The target is a DUF3293 domain-containing protein from a Planctomycetaceae bacterium.

Target sequence: MSRRFARPEPSTRPGDSERLEFRRVSDDRSEQLLEAYRATAYRADVGGTTVELRIGEPADDLSDRTGGQSGIAWAFISAANPGSEQLPQEVNLSRHQSLEAELAGRGFDVFSGWGVPDGDDWEPEVSLLVLGIERDDAVAIGRRFDQVAIVCGRTGGVAELVRCLAEAD

Starting minibinder sequence: MITEEEFRRLVEEFLKRLEENRGKSEKELKEIFLEFAEEAGLKGSKYFWELYFEYKKFLDRYLRRR

All structures and outcomes described here are computational predictions, and none has been tested experimentally.

## Variant 1: G23D+K56R

Applied to the starting design, G23D+K56R is predicted to boost binding. Binder position 23 lies in a loop and makes no consistent contact with the target as either glycine or aspartate. In helix 3, R56 preserves the salt bridge that K56 forms with target E100. Arginine's broad guanidinium group may pair better with the carboxylate, but the gain cannot be assigned to either mutation alone. Both are carried forward in the running best.

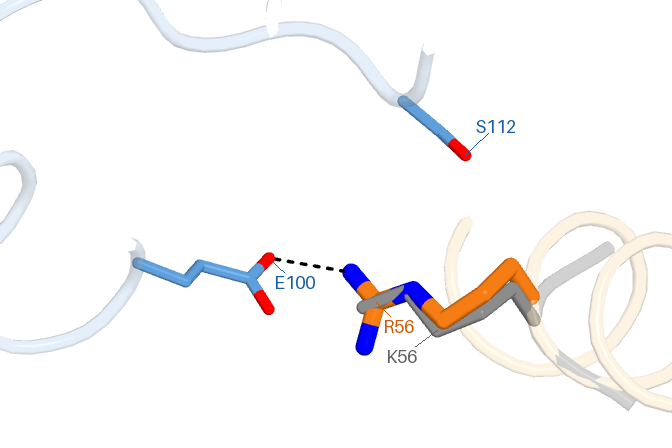
K56R beside target E100 and S112, with the old side chain in gray, the new one in orange and target residues in blue. Here and below, any dashes link polar atoms that lie close in one sampled model; some don't hold up in repeat predictions, and the text doesn't count them.

## Variant 2: K30F+F53N

With K30F+F53N, predicted affinity falls sharply. In the running best, K30 of helix 2 hydrogen-bonds to target Q97, while F53 of helix 3 rests against target W114, P124 and V126. The variant cannot be placed reliably on the target. A small, polar asparagine plausibly suits that hydrophobic patch poorly, although the bulky ring at position 30 may also contribute. Neither mutation is kept.

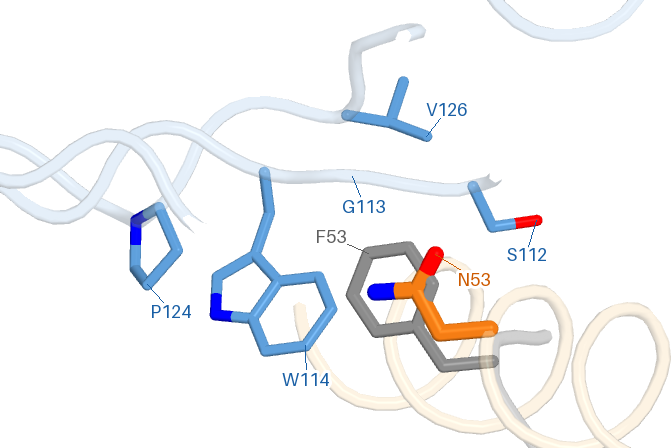
F53N with target S112, G113, W114, P124 and V126.

## Variant 3: F48M

F48M is strongly disfavored by the calculation. F48, in binder helix 3, lies against target Q89, and with methionine in its place no dependable binding mode emerges. Since methionine is also nonpolar, hydrophobicity alone seems insufficient here. The flat, rigid phenyl ring may supply a shape that fits the target or supports the binder's own fold, and it is retained.

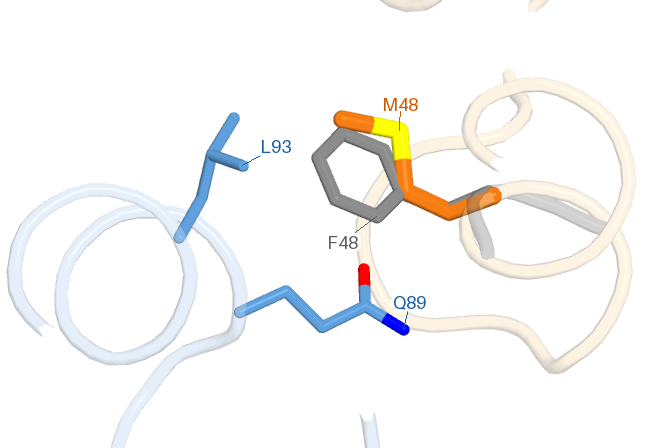
F48M near target Q89 and L93, with the variant superimposed on the earlier design's pose.

## Variant 4: K43P+R56I

The K43P+R56I variant is a much poorer predicted binder than the running best. Binder loop residue K43 lies along target E90 and forms a salt bridge with it, whereas proline only grazes target Q89 and E90. I56 gives up the bridge to target E100 and finds no lasting partner. Elsewhere, binder F53 loses contact with target V126, and binder E38 approaches the similarly charged target E90. Removing positive charge opposite both glutamates is a likely cause, and the pair is discarded.

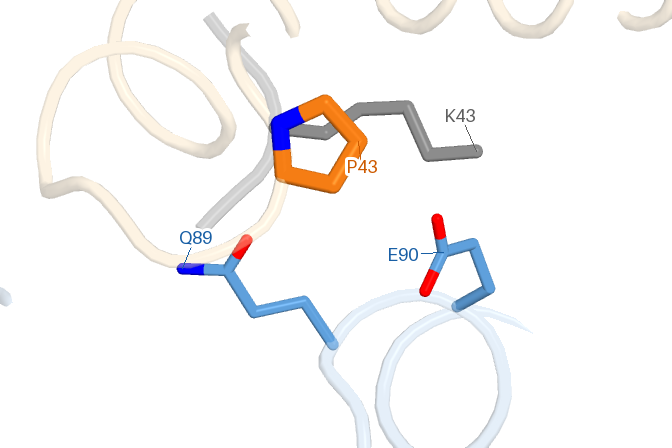
K43P beside target Q89 and E90.

## Variant 5: K43Y+F48H

Predicted affinity is far lower for K43Y+F48H. The modelled complex is too uncertain to reveal new contacts, but tyrosine cannot reproduce the salt bridge from binder K43 to target E90, and histidine offers target Q89 a smaller, more polar ring than F48 does. Either change could account for the loss. The running best stands.

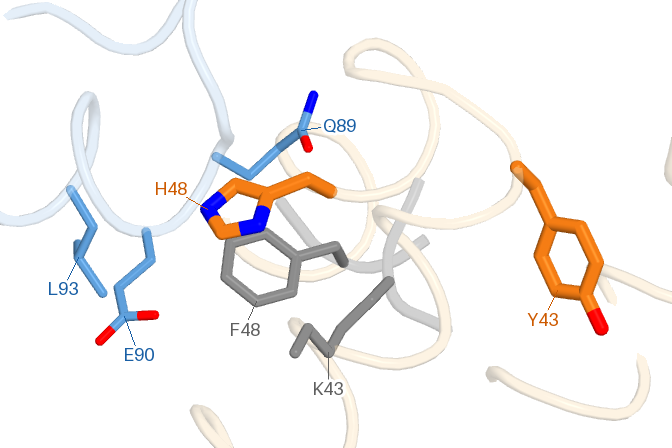
F48H and K43Y with target Q89, E90 and L93.

## Variant 6: L34K+W49Y

L34K+W49Y is predicted to diminish binding greatly. L34, in binder helix 2, only brushes target L93. By contrast, W49 in helix 3 nestles among target Q89, N92, L93, E123 and V126 and hydrogen-bonds to E123. The variant has no well-defined position on the target. Tyrosine probably cannot match both the indole's area and its hydrogen-bond geometry, though the added charge at position 34 may matter too. Both mutations are dropped.

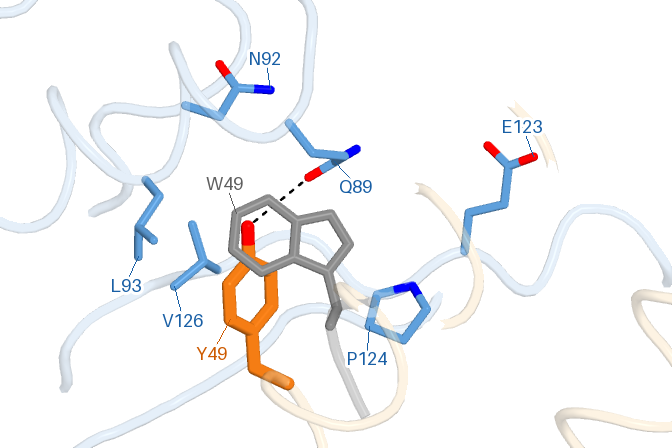
W49Y among target Q89, N92, L93, E123, P124 and V126.

## Variant 7: L34Y+W49M

The calculation strongly disfavors L34Y+W49M. The binder adopts a different orientation, in which Y34 lightly touches target P124 and M49 lies against target W114, P124, E125 and V126. The tryptophan's contacts with target Q89, N92, L93 and E123 are gone. This suggests that W49 helps set the binding orientation, although the larger residue at position 34 could also drive the shift. The variant is not retained.

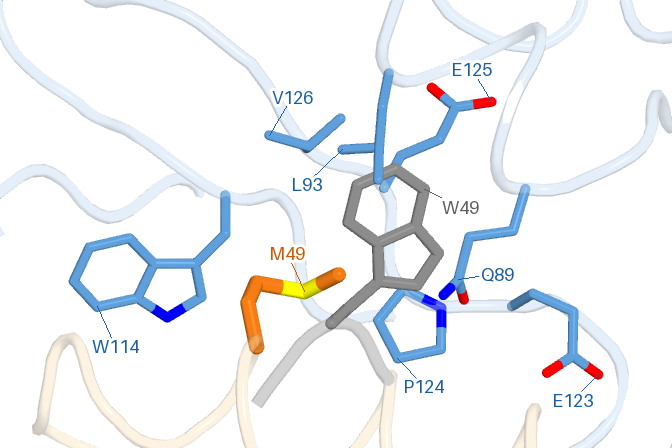
W49M with target Q89, L93, W114, E123, P124, E125 and V126.

## Variant 8: S45T

S45T leaves predicted affinity essentially unchanged. This binder loop residue makes a backbone hydrogen bond to target Q89 as either serine or threonine. A main-chain interaction need not depend on the side chain, which may explain why the extra methyl group matters so little. The running best keeps S45.

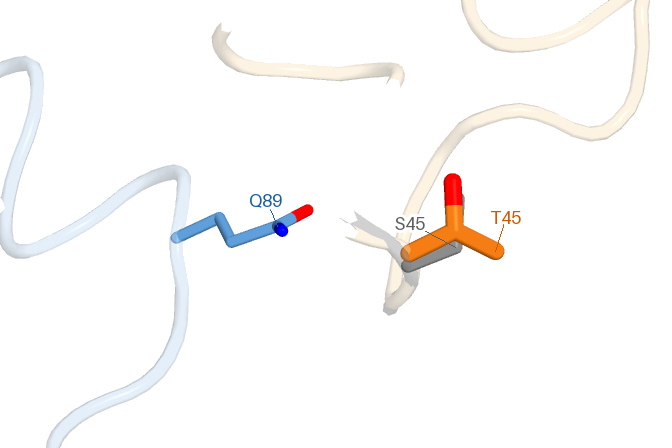
S45T beside target Q89.

## Variant 9: I2V

I2V is neither favored nor disfavored by the calculation. Position 2 sits in a loop at the binder's N-terminus, where neither residue engages the target consistently. Trimming one carbon there would be expected to have little effect, and the mutation is not adopted.

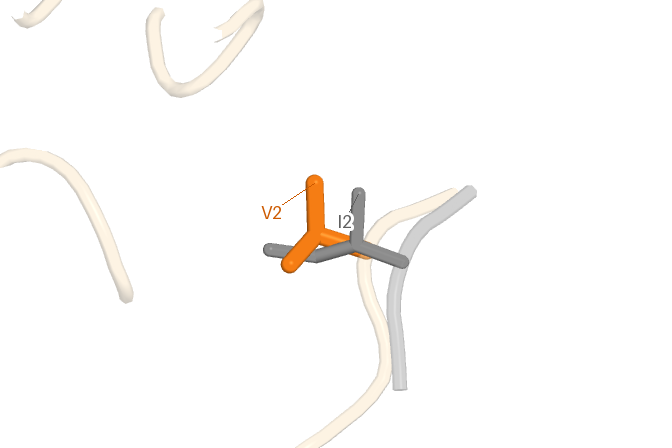
I2V, with no target residue near enough to be drawn.

## Variant 10: K43F+R56K

Predicted affinity drops steeply with K43F+R56K. Binder F43 makes only glancing contact with target Q89 and E90, and the salt bridge to E90 is lost, while binder K56 still pairs with target E100. The contacts therefore point to position 43 as the larger liability. However, R56K reverses part of the favorable first variant and may share the cost. The running best keeps K43 and R56.

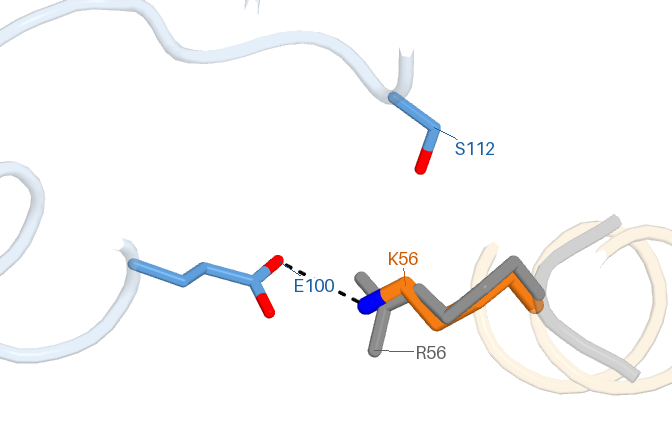
R56K beside target E100 and S112.

## Variant 11: F48L+K57H

F48L+K57H, both in binder helix 3, gives a far poorer predicted binder. No reliable arrangement of the complex is found. In the running best, K57 only skims target D45, whereas F48 sits firmly against target Q89. Given the result for F48M, loss of the phenyl ring is the likelier cause, although K57H is not tested separately. Neither is carried forward.

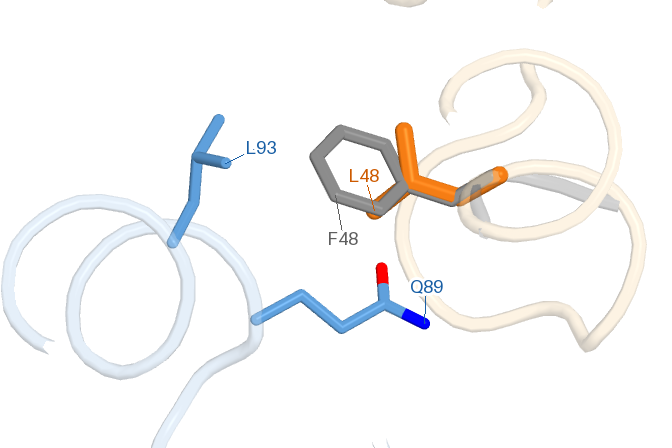
F48L near target Q89 and L93, with the variant overlaid on the earlier design's pose.

## Variant 12: K46M+F48L

For K46M+F48L, predicted affinity is much lower. K46, in binder helix 3, has only marginal contact with target E123 and P124, and the variant's placement is too uncertain to show what methionine does there. F48L has now fared badly with two different partners, which supports the inference that an aliphatic side chain cannot replace the ring, without excluding a cost from K46M. The running best is unchanged.

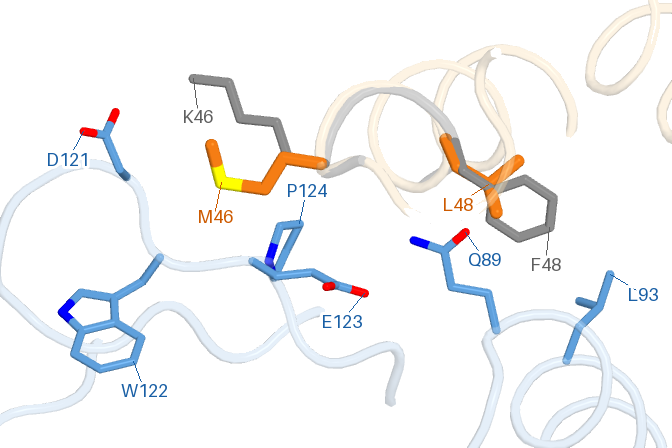
K46M and F48L, overlaid on the earlier design's pose, with target Q89, L93, D121, W122, E123 and P124.

## Variant 13: K30V

Predicted affinity rises with K30V. Binder K30 lies against target Q97 and hydrogen-bonds to it, whereas valine scarcely reaches that residue. Binder E38 also comes close to target E90, a nominally repulsive pairing. These contacts do not explain the gain, but the result shows that the hydrogen bond to Q97 is dispensable in the model. K30V joins G23D and K56R in the running best.

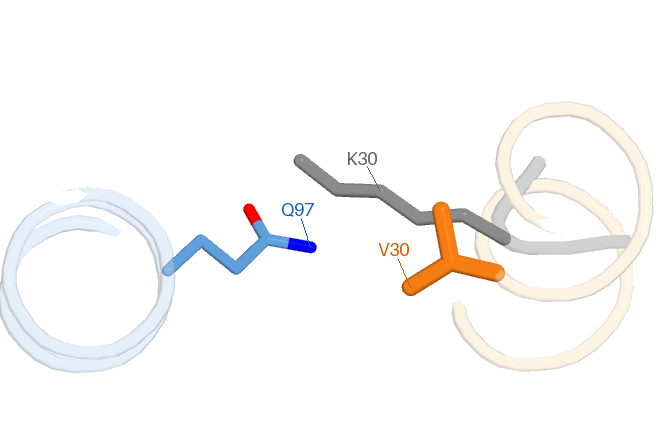
K30V beside target Q97.

## Variant 14: Y47F

Y47F yields about the same predicted affinity as the new running best. Neither tyrosine nor phenylalanine at this position in binder helix 3 maintains contact with the target. The close approach of binder E38 to target E90 disappears without evident benefit, which suggests that this pairing costs little. Y47 is retained.

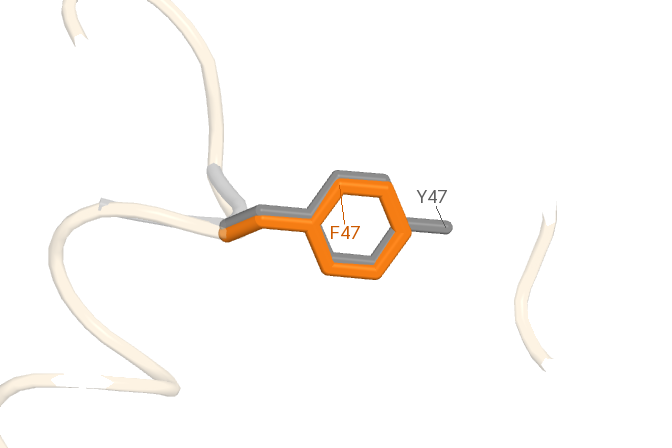
Y47F, with no target residue close enough to appear.

## Variant 15: L34Q

L34Q is predicted neither to boost nor to diminish binding appreciably. Glutamine in binder helix 2 makes fuller contact with target L93 than leucine does, and binder R64 gains a salt bridge to target E100. The cost of partly burying a polar amide may offset these additions, but the contacts alone do not account for the neutral result. L34 stays.

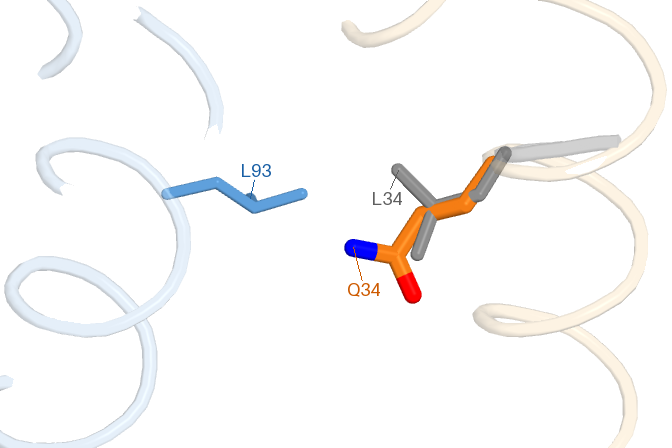
L34Q beside target L93.

## Variant 16: S45T

Introduced into the running best that now carries V30, S45T again leaves predicted affinity about level. The backbone hydrogen bond to target Q89 persists, and binder E38 is no longer close to target E90. As with Y47F, separating these like charges brings no clear advantage, and the mutation is not kept.

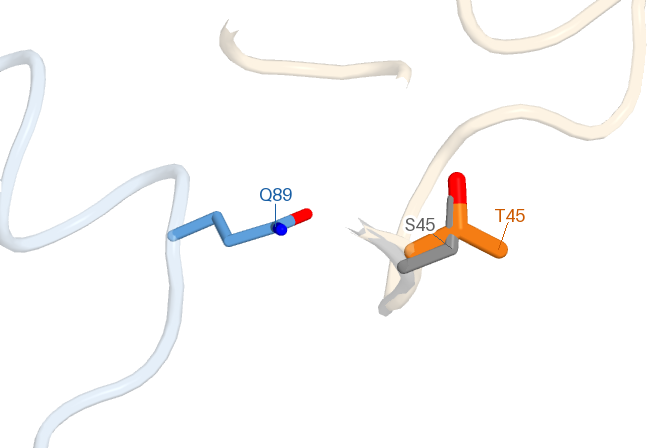
S45T with target Q89.

## The final design

The best design overall is variant 13, which carries G23D+K30V+K56R. It is a far better predicted binder than the starting design, and its interface is modelled with confidence.

Final sequence: MITEEEFRRLVEEFLKRLEENRDKSEKELVEIFLEFAEEAGLKGSKYFWELYFEYRKFLDRYLRRR

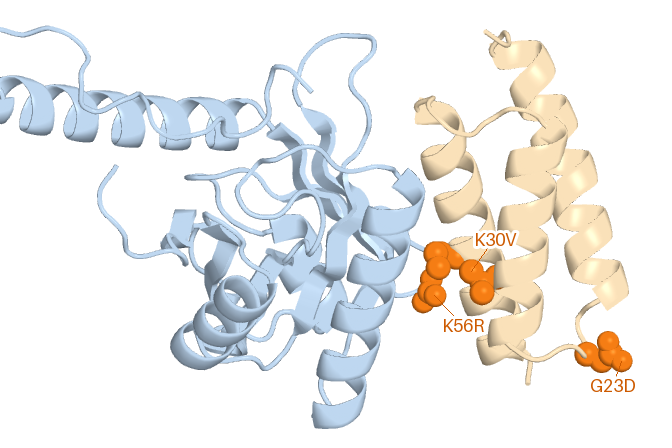
The whole final complex, with the target in pale blue, the binder in pale orange and side chains that differ from the start as orange spheres.

## What the predictions favor

The predictions favor an aromatic face on binder helix 3. F48 meets target Q89, and W49 spans target Q89, N92, L93, E123 and V126, with a hydrogen bond to E123. Binder Y52 covers target L93, H96 and V126, binder F53 covers target W114, P124 and V126, and F33 from helix 2 adds contact with target L93. The case for phenylalanine at position 48 is the most direct. W49 and F53 are changed only in double mutants, and F33 and Y52 are never varied.

Around this face, the calculation favors positive side chains opposite the target's glutamates: K43 against E90, and R56 against E100, with the arginine also touching target S112. Binder G44 and S45 make backbone hydrogen bonds to target Q89, and position 45 accepts serine or threonine. At binder position 30, valine is preferred to lysine, while I2V, L34Q and Y47F make little difference.

The changes to avoid are those found in the strongly disfavored variants: aliphatic or more polar replacements for F48, smaller side chains at W49 or F53, and loss of the positive charge at K43, whether or not position 56 keeps its own.